Binder design against a Streptomyces AMP-binding enzyme

Target sequence: MDGAVEFLGRVDDQVKIRGFRIEPGEIETVAAAHPDLSRVVVVAREDDGVRRLVAYGAPRPGTAADPVALRAWLAERLPGHLVPAAVVLLGALPVTANGKLDRDRLPAPDFGAAAGGREPVGERETAVCAAMAQVLALPRIGADDDFFALGGDSIVTVRLAGLLRAGGWEAAPREVFRHRTAAGVAAGLRRRDASDGG

Starting binder: DKNIKTFKKEFEENGEKYKVKYELDKKTMKLKVRMKRPGDESQIYEYEYDLKNIDFDGFNLNDDKDLEEIIEAMQDEIMFRIKRLNQ

Here is the predicted structure of the unmutated complex.
């Protein structure tokens, strides 16, 4: 047993996200079955210090592809941690002079538009959505959006719980993993001052 | 190794036992996470976090209870990812 296994898992075709080896080709294979896409590539991007999977797709001519619907379609067919945080549609995928994907020319996704979920209702959902958006460096998070599909991981989850605690809430990272959404976390969220043991 | 704080966790998924080792270097605040896959002793899953550059508002990294809670969150993430890969 040695450390060579992890480095072998990072050879060419694989990315490491939050301590797990992920092969974007596995996601691309599922996405290629979508009737409205002619081509799809999946990459790991680091935007504002957060690594996320992003799918870039070229729609078939004459189709009206919708990135939100495409992401939902993938979410039905992929394990949650493999679901790209965003789907970006391009008229053509950028290529180098050699015809290979030009990763440096892939546009940054608009995570706010891709995460266009339900607006939070009430103090608790509002607080959790705001904290989630802050730790993910996104302009907004919908109350039913999957925090981990949008780039959450264990460290970001601890930061989220810390922000909620600083705001006066009883928050534990484990509840975020259990519930995954702001709505779920908010349902059990309690004020620290409401605790008699406080 | 007086500066190294170690946490060992394990879990079971699909009849297989996974062992995960967390080593925090208190000088550098780097946390190494290492897991061996059952049935293939040559495969080691390994990652390193630089906790010094992370704002943990509401947590004190010098408090063992807070550290344990952070480790549990990492363990929960690993368990979730392994469960999803086995589906």
């Amino acid at each position: 047993m040695d450390g060579a296994v992890e480095f072998l898992g990072r050879v060419d075709d694989q990315v490491k996200i939050r301590g797990f080896r992920i092969e974007p080709g596995e996601i691309e294979t599922v996405a290629a079955a979508h009737p409205d896409l002619s081509r799809v590539v999946v990459v790991a991007r680091e935007d504002d210090g957060v690594r996320r999977l992003v799918a870039y797709g070229a729609p078939r001519p004459g189709t009206a592809a919708d990135p939100v619907a495409l992401r939902a379609w993938l979410a039905e067919r992929l394990p949650g941690h493999l679901v790209p945080a965003a789907v970006v549609l391009l008229g053509a995928l950028p290529v180098t002079a050699n015809g290979k994907l030009d990763r440096d020319r892939l546009p940054a996704p608009d995570f706010g538009a891709a995460a266009g979920g339900r607006e939070p209702v009430g103090e608790r959902e509002t607080a959790v959505c705001a904290a989630m958006a802050q730790v993910l460096a996104l302009p907004r998070i919908g109350a039913d959006d999957d925090f981990f599909a949008l780039g959450g991981d264990s460290i970001v989850t601890v930061r989220l719980a810390g922000l909620l605690r600083a705001g006066g809430w009883e928050a534990a990272p484990r509840e975020v993993f259990r519930h995954r959404t702001a709505a779920g976390v908010a349902a059990g969220l309690r004020r620290r001052d409401a605790s008699d043991g406080g | 190794d007086k500066n190294i704080k170690t946490f060992k966790k394990e879990f079971e998924e699909n009849g297989e036992k996974y062992k995960v080792k967390y080593e925090l270097d208190k000088k550098t605040m780097k946390l190494k996470v290492r897991m061996k896959r059952p049935g293939d002793e040559s495969q080691i899953y390994e990652y390193e976090y630089d906790l010094k550059n992370i704002d943990f508002d509401g947590f004190n990294l010098n408090d063992d209870k807070d550290l344990e809670e952070i480790i549990e969150a990492m363990q929960d993430e690993i368990m979730f990812r392994i469960k999803r890969l086995n589906q």

All structures and effects on binding described here are predictions from computer models of the interface, not measurements.

1. K36E is predicted to be deleterious. The binder's Lys36, on strand 3, has no persistent contact with the target, yet with glutamate there the binder can no longer be placed reliably. The contacts do not explain this, though the charge reversal might disturb the binder's own fold. The starting design remains the template.

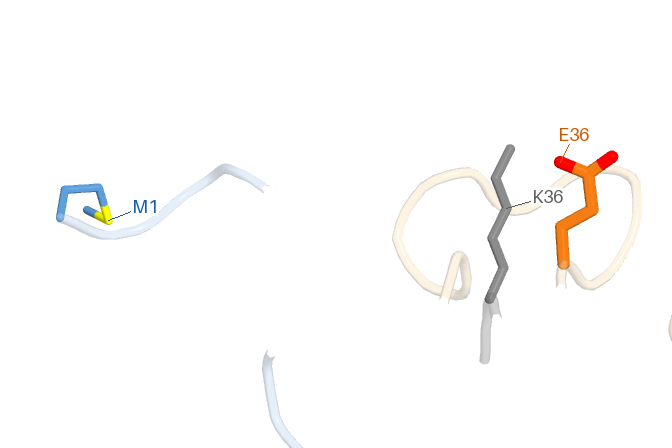
K36E and target Met1, with the old side chain in gray, the new one in orange and the target in blue. The close-ups each come from a single predicted structure, whose polar contacts are dashed; the discussion ignores those that don't recur across predictions.

2. With R81Y, the modelled interface improves. Arg81, on binder helix 1, only grazes target Arg18, Phe20 and His81, whereas tyrosine rests against Phe20 and His81. An uncharged ring probably suits these aromatic neighbours better than a positive charge near Arg18. The binder also repositions, and its Tyr49 gains a hydrogen bond to target Ser154. This mutant becomes the template.

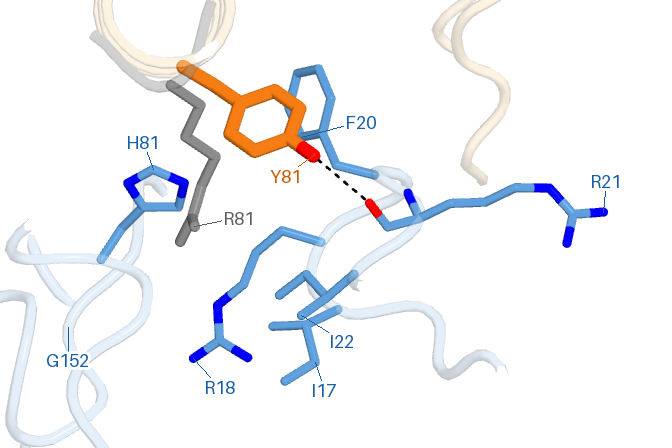
R81Y with target Arg18, Phe20, Ile22 and His81.

3. E69D comes out behind in the prediction. On binder helix 1, Glu69 forms a salt bridge with target Arg165 and lies against Pro173; the shorter aspartate keeps only the bridge. The binder moves, gaining salt bridges to target Arg165 and Glu26 but losing contacts with Phe20, Ser154 and Arg159. Side-chain reach appears to matter as well as charge, and Glu69 stays.

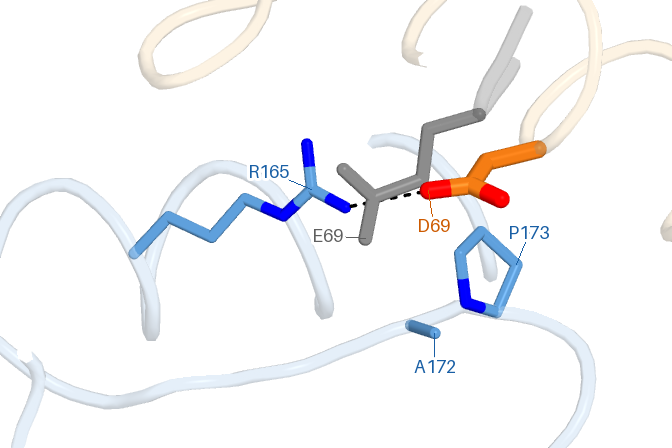
E69D with target Arg165, Ala172 and Pro173.

4. I44V is predicted to be neutral. Neither isoleucine nor valine at this strand 4 position engages the target consistently. The binder shifts and its Arg84 stops leaning on target His81, at no apparent cost. The template is unchanged.

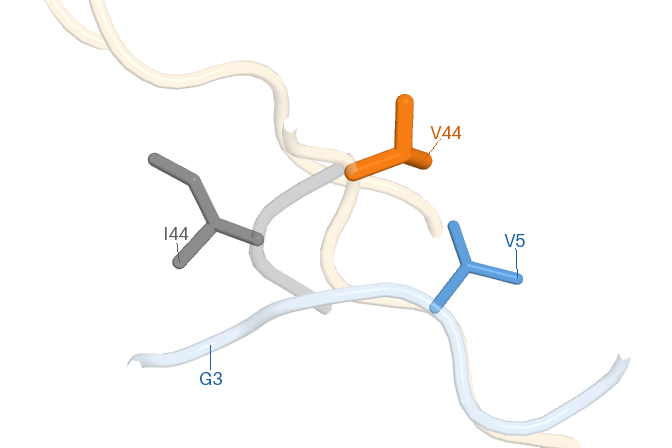
I44V with target Gly3 and Val5.

5. Predicted binding is weaker with Y47W. The binder's Tyr47, on strand 4, sits against target Gly19, while tryptophan meets Ile17 and Phe20 instead. The binder is displaced, its Tyr45 loses Phe20, and its Tyr49 loses the hydrogen bond to target Ser154. The larger ring may fit this loop only at its neighbours' expense, and the change is dropped.

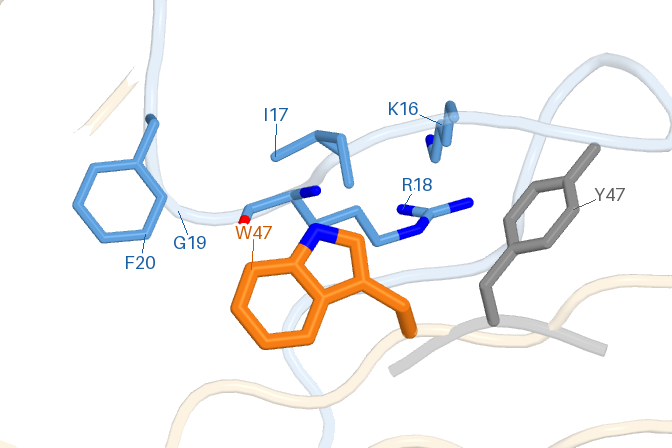
Y47W with target Ile17, Arg18, Gly19 and Phe20.

6. R84Y is predicted to stabilize the complex. Arg84, on binder helix 1, lies against target Pro79 and His81 and hydrogen-bonds to the latter, but is also near the positively charged Arg180. Tyrosine gives up the hydrogen bond while keeping the packing, so relief of charge repulsion is a plausible source of the gain. The change joins R81Y in the template.

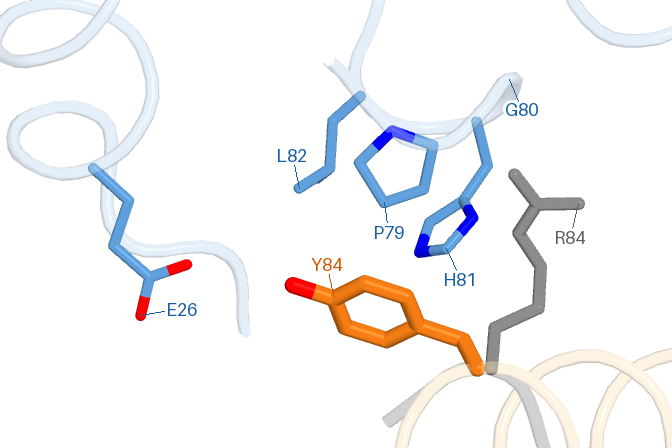
R84Y with target Glu26, Pro79, His81 and Leu82.

7. Y84H leaves predicted binding about the same. Histidine contacts target Pro79 and His81 just as tyrosine does. Both rings are mostly uncharged, which fits the idea that arginine's charge is the liability here. The template keeps Tyr84.

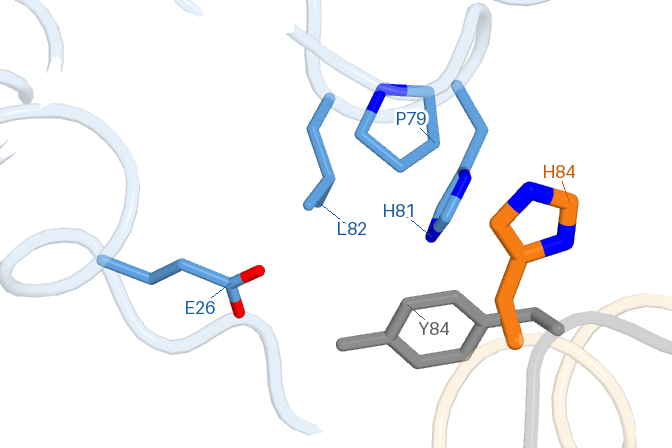
Y84H with target Glu26, Pro79, His81 and Leu82.

8. D76L comes out ahead in the prediction. Asp76, on binder helix 1, touches target Arg174 and Phe177, but in the current template lacks the salt bridge it makes with Arg174 in the starting design. Leucine meets the same residues and probably complements the phenyl ring and the arginine's aliphatic stem better than an unpaired carboxylate. Although binder Glu77 loses some packing with target Arg18, this mutant is the new template.

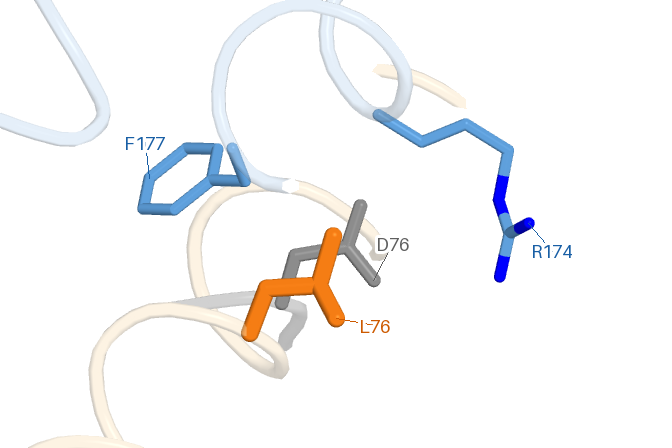
D76L with target Arg174 and Phe177.

9. The modelled interface is essentially unaffected by I54L. At this binder loop position, both isomers make hydrophobic contact with target Ile155, so the branching pattern seems unimportant. Ile54 is retained.

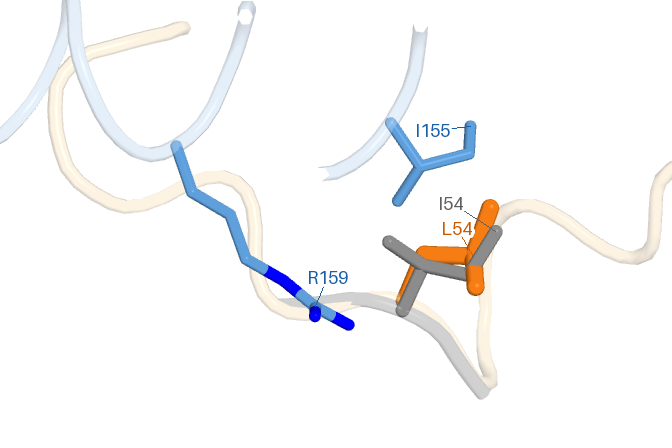
I54L with target Ile155 and Arg159.

10. F80E makes no clear difference to the prediction. Like Phe80 on binder helix 1, glutamate lies against target His81, and it adds a salt bridge to Arg180. Binder Glu77 also gains contact with target Phe20 and is no longer close to the like charge of Asp153. The cost of desolvating the new carboxylate may offset these apparent advantages. Phe80 stays.

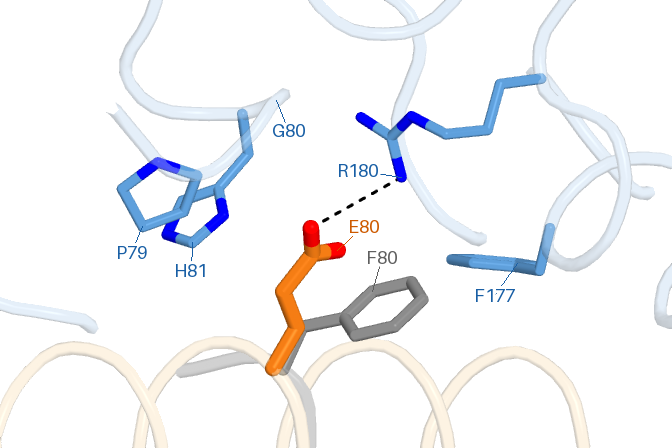
F80E with target His81, Phe177 and Arg180.

11. For F59Y, the predicted effect is neutral. Phe59, in a binder loop, covers Val158, Ala161, Gly162 and Arg165 on a target helix. Tyrosine preserves this footprint and hydrogen-bonds to Arg165, while binder Ala73 picks up target Ser154. The new bond may merely replace one to water, and the change is not kept.

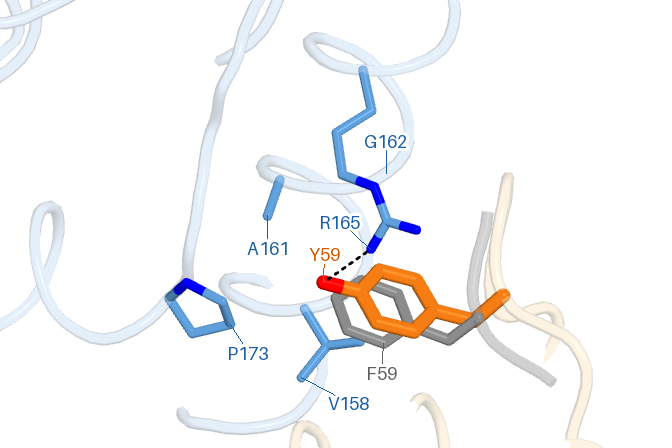
F59Y with target Val158, Ala161, Gly162 and Arg165.

12. F59M comes out level with the template. Of the target residues under the binder's Phe59, methionine reaches only Val158, and binder Ala73 again meets target Ser154. All three side chains tried here touch Val158, which suggests that this contact may matter more than the ring's wider coverage. Phe59 remains.

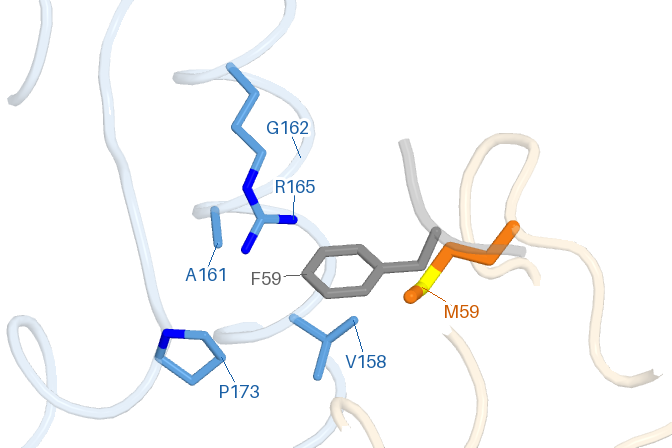
F59M with target Val158, Ala161, Gly162 and Arg165.

13. With F80Y, predicted binding is neither clearly stronger nor weaker. Tyrosine keeps phenylalanine's contact with target His81, hydrogen-bonds to that residue's backbone and extends to Arg180. As with glutamate, extra polar interactions from binder position 80 bring no evident return, so the template stands.

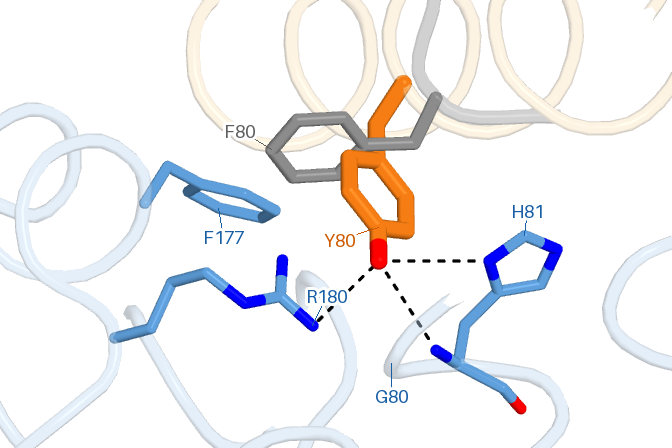
F80Y with target Gly80, His81, Phe177 and Arg180.

14. The modelled interface deteriorates sharply with E77A. Glu77, on binder helix 1, forms a salt bridge with target Arg18, hydrogen-bonds to both the side chain and backbone of Ser154, and fits against Asp153, Ser154 and Phe177. Alanine retains only Phe177. The binder shifts, and its Tyr45 loses its hold on target Arg18, Gly19 and Phe20. The glutamate's polar network seems to anchor the binder and far outweigh any repulsion from Asp153. Glu77 is kept.

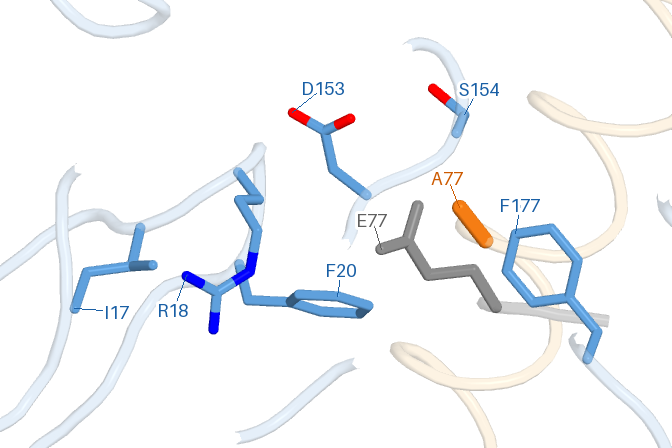
E77A with target Arg18, Phe20, Asp153, Ser154 and Phe177.

15. L85I has no appreciable predicted effect. Leu85, on binder helix 1, only brushes target Phe20, and isoleucine makes no lasting contact, so there seems to be little to lose. The template keeps leucine.

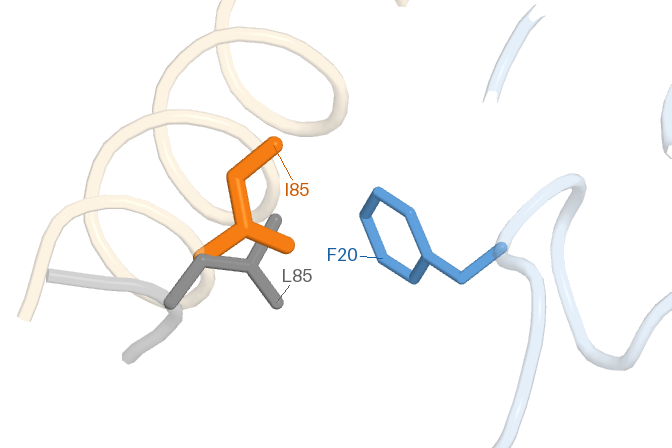
L85I with target Phe20.

The best design overall is the template from mutant 8, D76L/R81Y/R84Y. It comes out far ahead of the starting design in the prediction, and its interface is modelled with confidence.

Final sequence: DKNIKTFKKEFEENGEKYKVKYELDKKTMKLKVRMKRPGDESQIYEYEYDLKNIDFDGFNLNDDKDLEEIIEAMQLEIMFYIKYLNQ

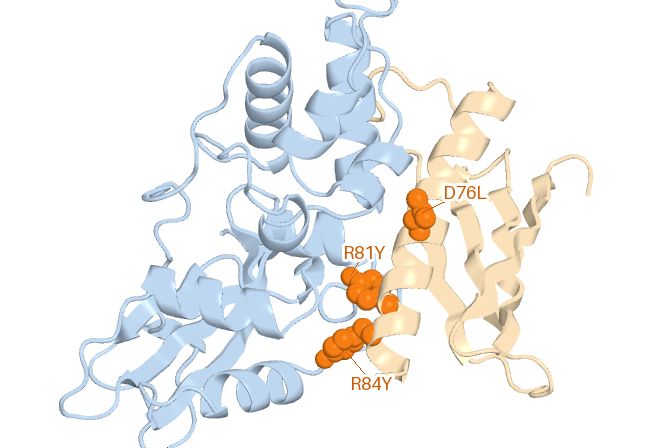
The final complex, with the target in pale blue, the binder in pale orange and the side chains that differ from the start as orange spheres.

For this target, the predictions favor a helix that combines well-placed acids with uncharged packing residues. Binder position 77 calls for glutamate, linking target Arg18 and Ser154, and position 69 prefers glutamate to aspartate beside target Arg165 and Pro173. Position 76 favors leucine against target Arg174 and Phe177, and position 81 tyrosine against target Phe20 and His81. Position 84 takes tyrosine or histidine near target Pro79; in the final model, the tyrosine also touches target Leu82 and hydrogen-bonds to Glu26.

Beyond the helix, binder Tyr45, Tyr47 and Tyr49 line the target loop from Arg18 to Phe20, while Ile54, Phe56 and Phe59 cover the hydrophobic patch at target Ile155 and Val158. Of these, only positions 47, 54 and 59 are tested: 47 prefers tyrosine to tryptophan, 54 accepts leucine, and 59 accepts tyrosine or methionine. Binder positions 44, 80 and 85 also tolerate the changes tried.

The predictions argue against arginine at binder positions 81 and 84, close to the target's own arginines, and against shortening Glu69 or Glu77, enlarging Tyr47 or reversing the charge of Lys36. They also suggest that an added hydrogen bond or salt bridge, as at binder positions 59 and 80, need not improve the interface.